# Minibinder design against a Neisseriaceae DUF4240 domain-containing protein

The target was a DUF4240 domain-containing protein from Neisseriaceae.

Target sequence: MINLFNSKEEFFSFFLNEEWSISKKFLDDKSWNAIPVPNTLTLIESEWLSNSIHSLGFDHYIEFTFEYEGDIYQRKIANNQENIFYSDFNNLQSYIIITNENLDFIYFRNQNNLYHLFCGKYDFIYNCVKCSNRMAKEIFFSYGVYDYNEQNDEHYYLKKIWEYYKS

Starting minibinder sequence: MREAALRLIEALRSFKTLEERVAVLEDLREEFGPDAQIDRAIADLRRVIATGGNETEAYWVFQVAFSNFFRRQIRRAARQ

In silico complex, binder last:
């Protein structure tokens, strides 16, 4: 996967916009949607993601981890709920992208752990987050601010994220 | 970090019913004091228990609130 890029800058520009989130251009080129989910990956979301990857015919997934403008680390990992959860939980200092060899979907979590995205065709997203847009929006804003974080800046940022992907 | 992740997974798997999940959130509030996400999660789960709403969404809400609380406690301990 990473061998398709001549540099880390080429990798970043392929996936990310200037705000270091999955670019709308990337999504539109694939006719994909994205749904924002608050904070870090949960265990039940790990189960849903693992099942969705298996349904695509893959028993492994590809993990990319990187810090802002940093080196990109790639691993190929056996697909199960616990491994997906560990990929997210054990790399909380980094951006993470989870995908497969065909680039059939993207799981993305930002480096500050404020939100994550499930990106793909409608059926993939529905299998990872089984709720209406209205309910997903309610959850995103009700649980998207940590008590330790400055709420005013984070709330504004999360509003920008939601509007970028769901407006 | 792997040991902390294993303990979190074990804890999340040990609570089976909506009532058990509410009880653990109430225990957290009693032990650590008020928390906006914990309070909201308790209210959301109690609504599902009372009205028969979507249990999968309630479980998801529980996991978000519990995991966020666990992470906040780890961050607080690291600063002390």
């Amino acid at each position: 996967m990473i061998n398709l890029f001549n540099s880390k800058e080429e990798f970043f520009s392929f996936f990310l916009n200037e705000e270091w989130s999955i670019s709308k251009k990337f999504l539109d080129d694939k006719s994909w949607n994205a749904i924002p989910v608050p904070n870090t990956l949960t265990l039940i979301e790990s189960e849903w993601l693992s099942n969705s990857i298996h349904s695509l015919g893959f028993d492994h997934y590809i993990e990319f981890t990187f810090e802002y403008e940093g080196d990109i680390y790639q691993r190929k990992i056996a697909n199960n709920q616990e491994n997906i959860f560990y990929s997210d939980f054990n790399n909380l200092q980094s951006y993470i992208i989870i995908t497969n060899e065909n680039l059939d979907f993207i799981y993305f979590r930002n480096q500050n752990n404020l939100y994550h995205l499930f990106c793909g065709k409608y059926d993939f997203i529905y299998n990872c987050v089984k709720c209406s847009n209205r309910m997903a929006k309610e959850i995103f804003f009700s649980y998207g601010v940590y008590d330790y974080n400055e709420q005013n800046d984070e709330h504004y940022y999360l509003k920008k994220i939601w509007e970028y992907y769901k407006s | 970090m792997r040991e902390a992740a294993l303990r979190l997974i074990e804890a999340l798997r040990s609570f089976k019913t909506l009532e058990e999940r509410v009880a653990v959130l109430e225990d957290l509030r009693e032990e650590f004091g008020p928390d906006a996400q914990i309070d909201r999660a308790i209210a959301d789960l109690r609504r599902v228990i009372a009205t028969g709403g979507n249990e999968t969404e309630a479980y998801w809400v529980f996991q978000v609130a519990f995991s966020n609380f666990f992470r906040r406690q780890i961050r607080r301990a690291a600063r002390q």

All structures and binding effects described here are model predictions, and experiments might show something different.

1. The variant carrying D35M and Q63L scored far below the template, which at this point was the starting design. In the template, D35 lay in a binder loop and had no consistent contact with the target. Q63, on binder helix 4, rested against target T42, L43 and I44 and hydrogen-bonded to the backbone of the latter two. The variant could not be placed on the target with confidence. Leucine cannot make side-chain hydrogen bonds, so the loss of the Q63 amide was a plausible cause, although a contribution from D35M could not be excluded.

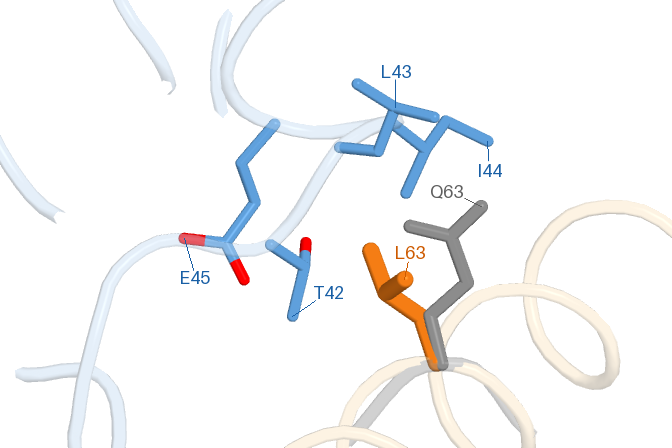
Q63L near target T42, L43, I44 and E45, with the variant overlaid on the template's pose, the old side chain in gray, the new one in orange and target residues in blue. Only one of the repeated predictions is pictured each time, with dashes for its possible hydrogen bonds; some don't hold up in repeat predictions, and the text doesn't count them.

2. With Q37E alone, the predicted effect was strongly negative. Q37, on binder helix 3, had lain against target Y143 and hydrogen-bonded to the backbone of Y143 and V145, whereas the variant had no reliable binding mode. Glutamate is almost the same shape as glutamine, but it carries a negative charge and lacks the amide NH2 that can donate to backbone carbonyls. This suggested that the site depended on the amide's chemistry as well as its fit.

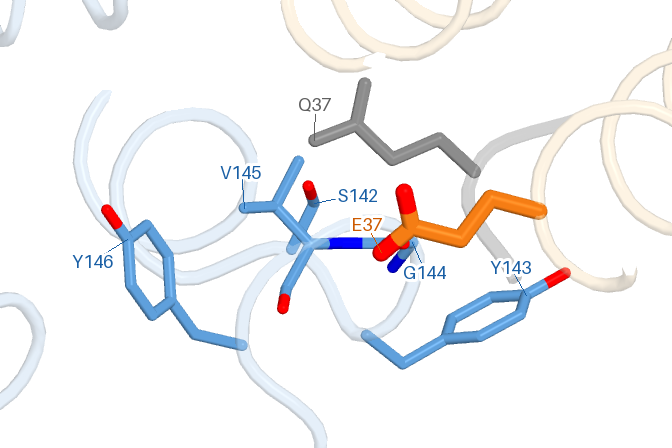
Q37E beside the target segment from S142 to Y146.

3. Combining R13S with Q37F gave a variant predicted to bind much more weakly than the template. R13, on binder helix 1, had formed a salt bridge with target E82 and a hydrogen bond with target Q81. Serine is uncharged and probably too short to replace either interaction. Phenylalanine at binder position 37 offered a ring near target Y143, but no way to keep the hydrogen bonds to the target backbone. The variant's position was uncertain, and because two polar anchors were removed together, their shares of the loss could not be separated.

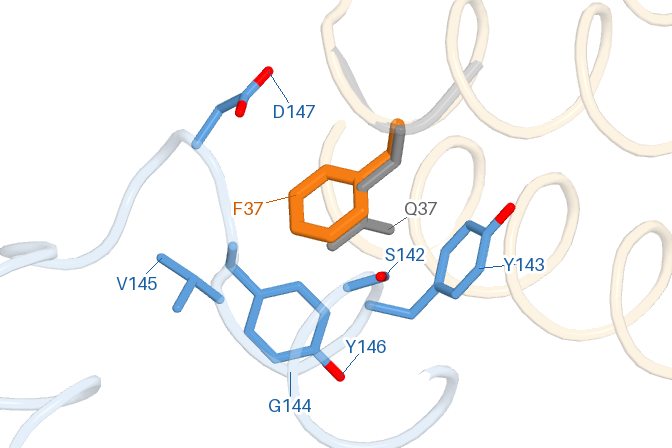
Q37F near target residues S142 to D147, with the variant overlaid on the template's pose.

4. E57L together with Q63L scored below the template. E57, on binder helix 4, had touched target C131 and M135, nonpolar neighbors that might have suited a leucine, while Q63L again removed the amide that bonded to the backbone of target L43 and I44. No dependable placement emerged. The drop was smaller than when Q63L was paired with D35M, but neither variant isolated a substitution, so this did not establish that E57L helped.

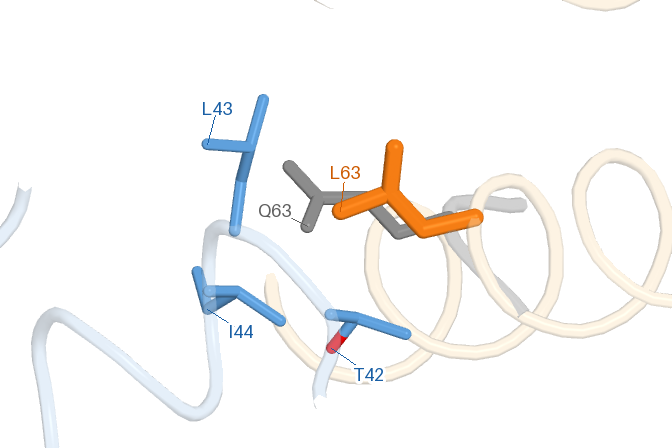
Q63L next to target T42, L43 and I44.

5. The pair M1D and Q37E had a large negative predicted effect. M1, at the binder's N terminus, had leaned on target F89 and N90, and aspartate replaced its flexible, nonpolar side chain with a short, charged one. The variant's contacts could not be assigned with confidence. Q37E had already caused a large drop by itself, so the result showed little about binder position 1 except that aspartate there did not rescue the variant.

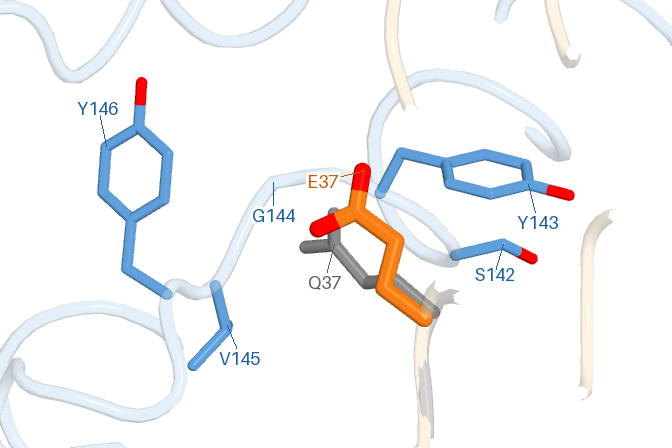
Q37E by target residues S142 to Y146, shown with the variant superimposed on the template's pose.

6. The R72Q variant was predicted to bind far more weakly than the template. R72, on binder helix 4, had made a hydrogen bond to target Y148 through its own backbone, and the variant lacked a well-defined position on the target. Glutamine could in principle have kept a backbone bond, so that contact did not explain the result. Losing a positive charge near the acidic target residue D147 was one possible reason.

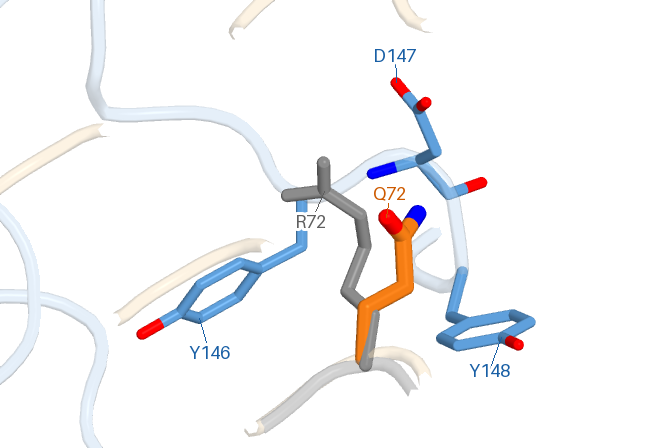
R72Q near target Y146, D147 and Y148, with the variant placed on the template's pose.

7. Q63T, made on its own, scored far below the template. The binder's glutamine had reached the backbone of target L43 and I44, and with threonine the complex could no longer be modelled reliably. Threonine has a hydroxyl, but it is shorter and branches close to the main chain. Polarity alone therefore seemed insufficient at this position, which probably needed an amide held out at glutamine's length.

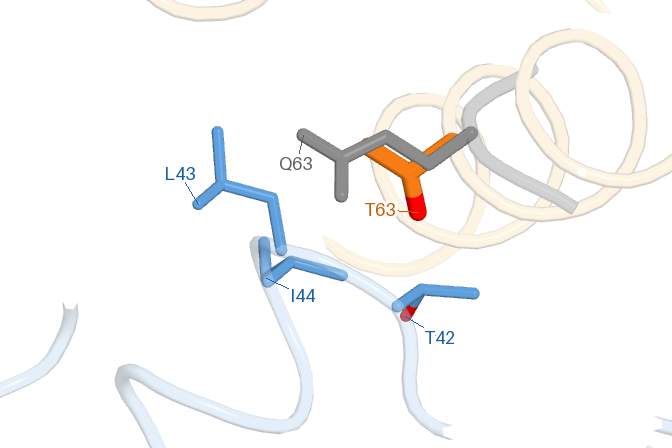
Q63T alongside target T42, L43 and I44.

8. For Q37L, the predicted effect was negative by a wide margin. Leucine could have offered a nonpolar surface to target Y143, but it could not reproduce the template's hydrogen bonds to the backbone of target Y143 and V145. No convincing binding mode was found. Since this side chain was neutral, the charge introduced by Q37E could not be the whole explanation at this position, and the missing amide was the likelier common cause.

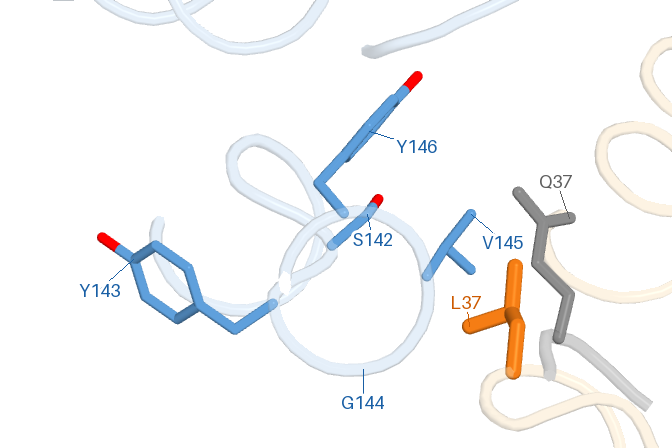
Q37L against the target stretch from S142 to Y146.

9. Introducing Q63I led to a variant predicted to bind much more weakly. Target L43 and I44 are hydrophobic, which might have made isoleucine look like a natural partner, yet the variant's placement was unresolved. The template's glutamine had bonded to the backbone of those residues, which is polar whatever their side chains are. Taken with the threonine and leucine variants, this suggested that those hydrogen bonds were hard to replace.

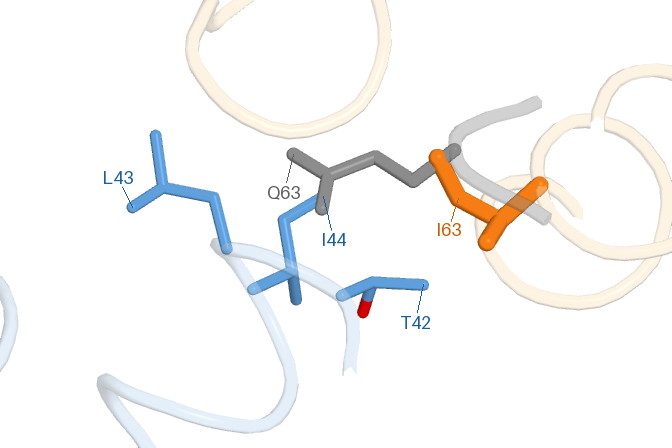
Q63I with target T42, L43 and I44.

10. The A5V variant scored below the template. A5, on binder helix 1, had sat against the aromatic rings of target Y86 and F89, and with valine there was no trustworthy placement from which to read new contacts. The two extra methyl groups may have crowded a closely fitted surface, and valine is also less favorable in a helix than alanine. The starting design remained the template.

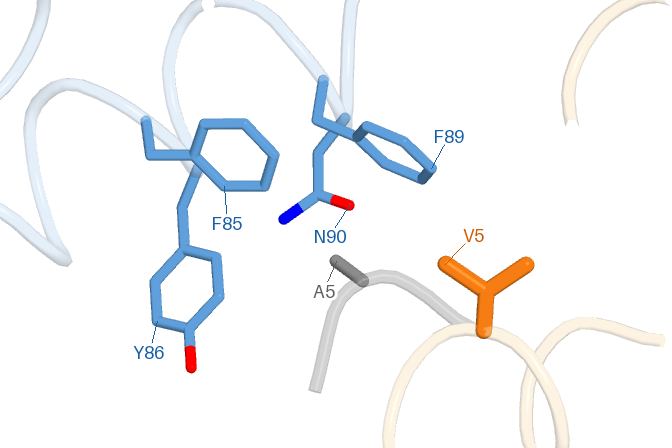
A5V near target F85, Y86, F89 and N90, with the variant overlaid on the template's pose.

11. With S67T, the predicted effect was strongly positive. S67, on binder helix 4, had made no consistent contact with the target, and T67 only grazed target T40, L41 and T42. Elsewhere, binder A41 gained a packing contact with target Y143. These modest changes did not account for so large a gain. Threonine keeps the hydroxyl and adds a methyl group, which may have helped seat the helix against this target loop. The variant became the new template.

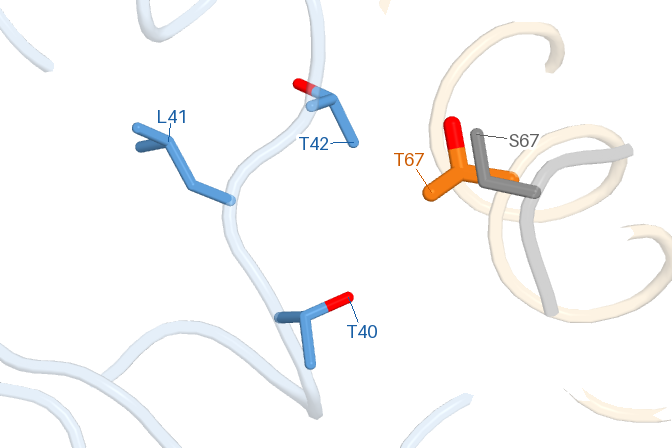
S67T beside target T40, L41 and T42.

12. W60H was predicted to bind more weakly than the new template. W60, on binder helix 4, had contacted target V37, E45, W48, V129, C131 and I139, and had hydrogen-bonded to E45. Histidine kept that bond and the contacts with E45 and W48, but lost the other, largely nonpolar partners. The comparison suggested that much of tryptophan's value came from filling this pocket with its large ring system, which the smaller, more polar imidazole could not do.

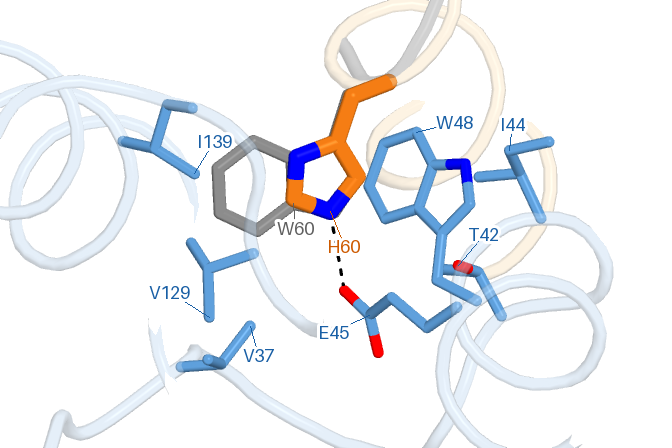
W60H among target V37, T42, I44, E45, W48, V129 and I139.

13. The Q37D variant scored far below the template. In this template, Q37 still hydrogen-bonded to the backbone of target Y143 and V145, and it lay against both Y143 and Y146. Aspartate is shorter, negatively charged and unable to donate a side-chain hydrogen bond, and the variant's position on the target was again uncertain. Even with S67T present, the design appeared to depend on the glutamine amide.

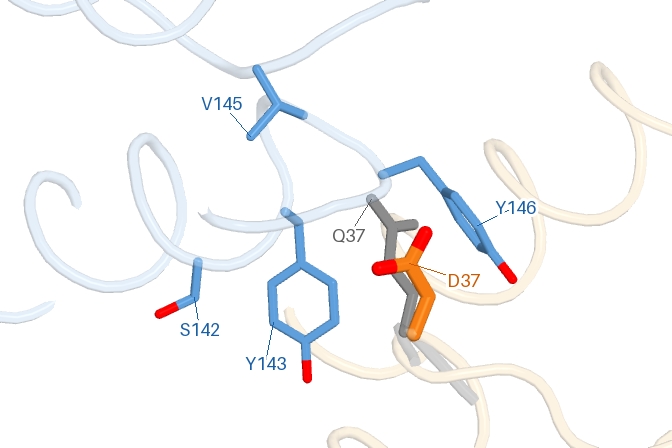
Q37D near target S142, Y143, V145 and Y146, with the variant superimposed on the template's pose.

14. V64I gave a variant predicted to bind more tightly than the template. V64, on binder helix 4, had touched only target Y143, whereas I64 kept that contact and also reached target P38 and T42. Binder W60 gained a contact with target I44, while binder M1 lost its contact with target F89 and binder N68 lost a hydrogen bond to the backbone of target Y143. Isoleucine preserves valine's branched, nonpolar character and adds one carbon, which probably filled spare room between the two proteins. V64I was carried forward alongside S67T.

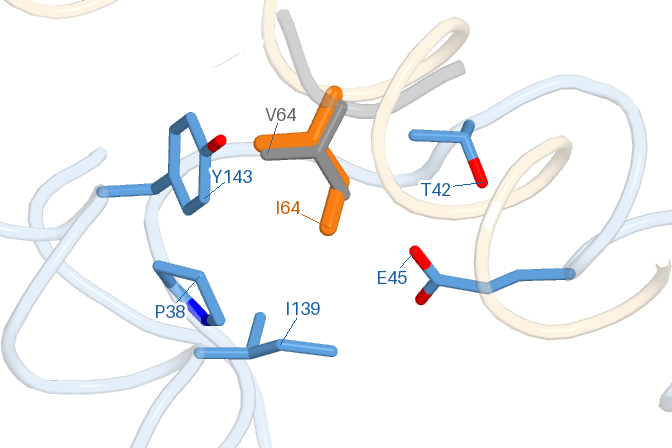
V64I surrounded by target P38, T42, E45, I139 and Y143.

15. Adding A65V and R71I, both on binder helix 4, had a positive predicted effect. A65 had only brushed target Y143, and V65 packed against it. R71 had contacted target T40, and I71 kept that contact while adding target F89 and L92, a hydrophobic pair likely to suit isoleucine better than a charged side chain. Binder N68 gained packing with target Y146 and lost its hydrogen bond to target N39, and binder I64 no longer rested on target Y143. Both substitutions added nonpolar contact, but neither was tested alone, so the gain could not be credited to one of them. Both were kept.

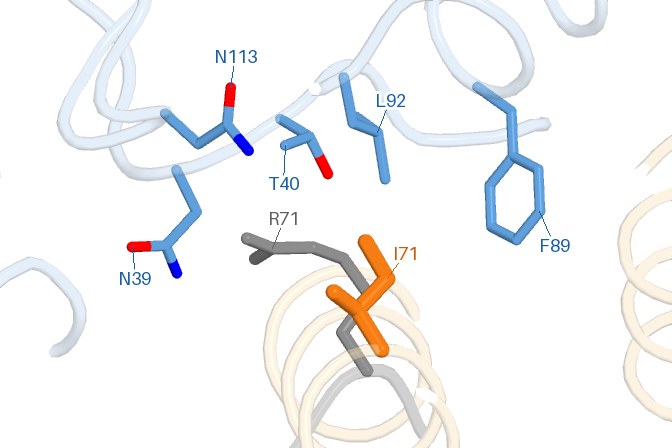
R71I near target N39, T40, F89, L92 and N113.

The best design overall carried V64I, A65V, S67T and R71I, all on helix 4. It scored far above the starting design, and its interface was predicted with confidence.

Final minibinder sequence: MREAALRLIEALRSFKTLEERVAVLEDLREEFGPDAQIDRAIADLRRVIATGGNETEAYWVFQIVFTNFFIRQIRRAARQ

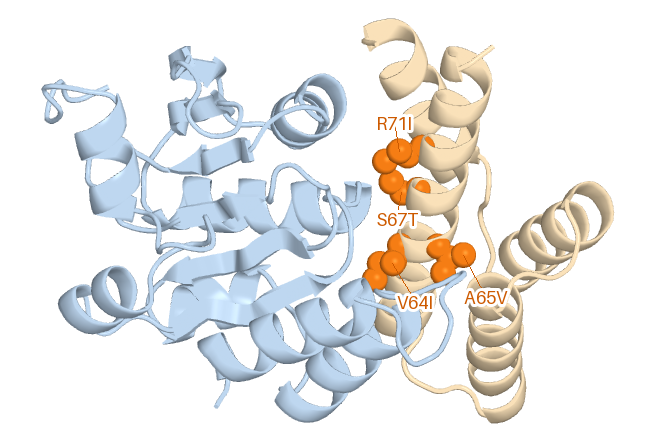
The whole final complex, with the target in pale blue, the binder in pale orange and the side chains that differ from the start as orange spheres.

The predictions favored a binder that met the target's exposed backbone with two glutamines: Q37 for target Y143 and V145, and Q63 for target L43 and I44. They also favored a large aromatic at binder position 60, where tryptophan both filled the pocket and bonded to target E45. On binder helix 1, a small alanine at position 5 suited target Y86 and F89, while L8, I9 and L12 covered the nonpolar surface that included target L43 and F85. Arginine was favored over glutamine at binder position 72, and in the final design it formed a salt bridge with target D147. Binder R13 paired similarly with target E82, although its contribution was never isolated.

The predicted gains came from modest changes along binder helix 4: threonine at 67, isoleucine at 64, and the combination of valine at 65 and isoleucine at 71, facing target Y143 and the F89 and L92 patch, respectively. The predictions argued against replacing either glutamine with a nonpolar or shorter side chain, placing an acid at binder position 37, shrinking the ring at 60, removing the charge at 72 or adding bulk at 5.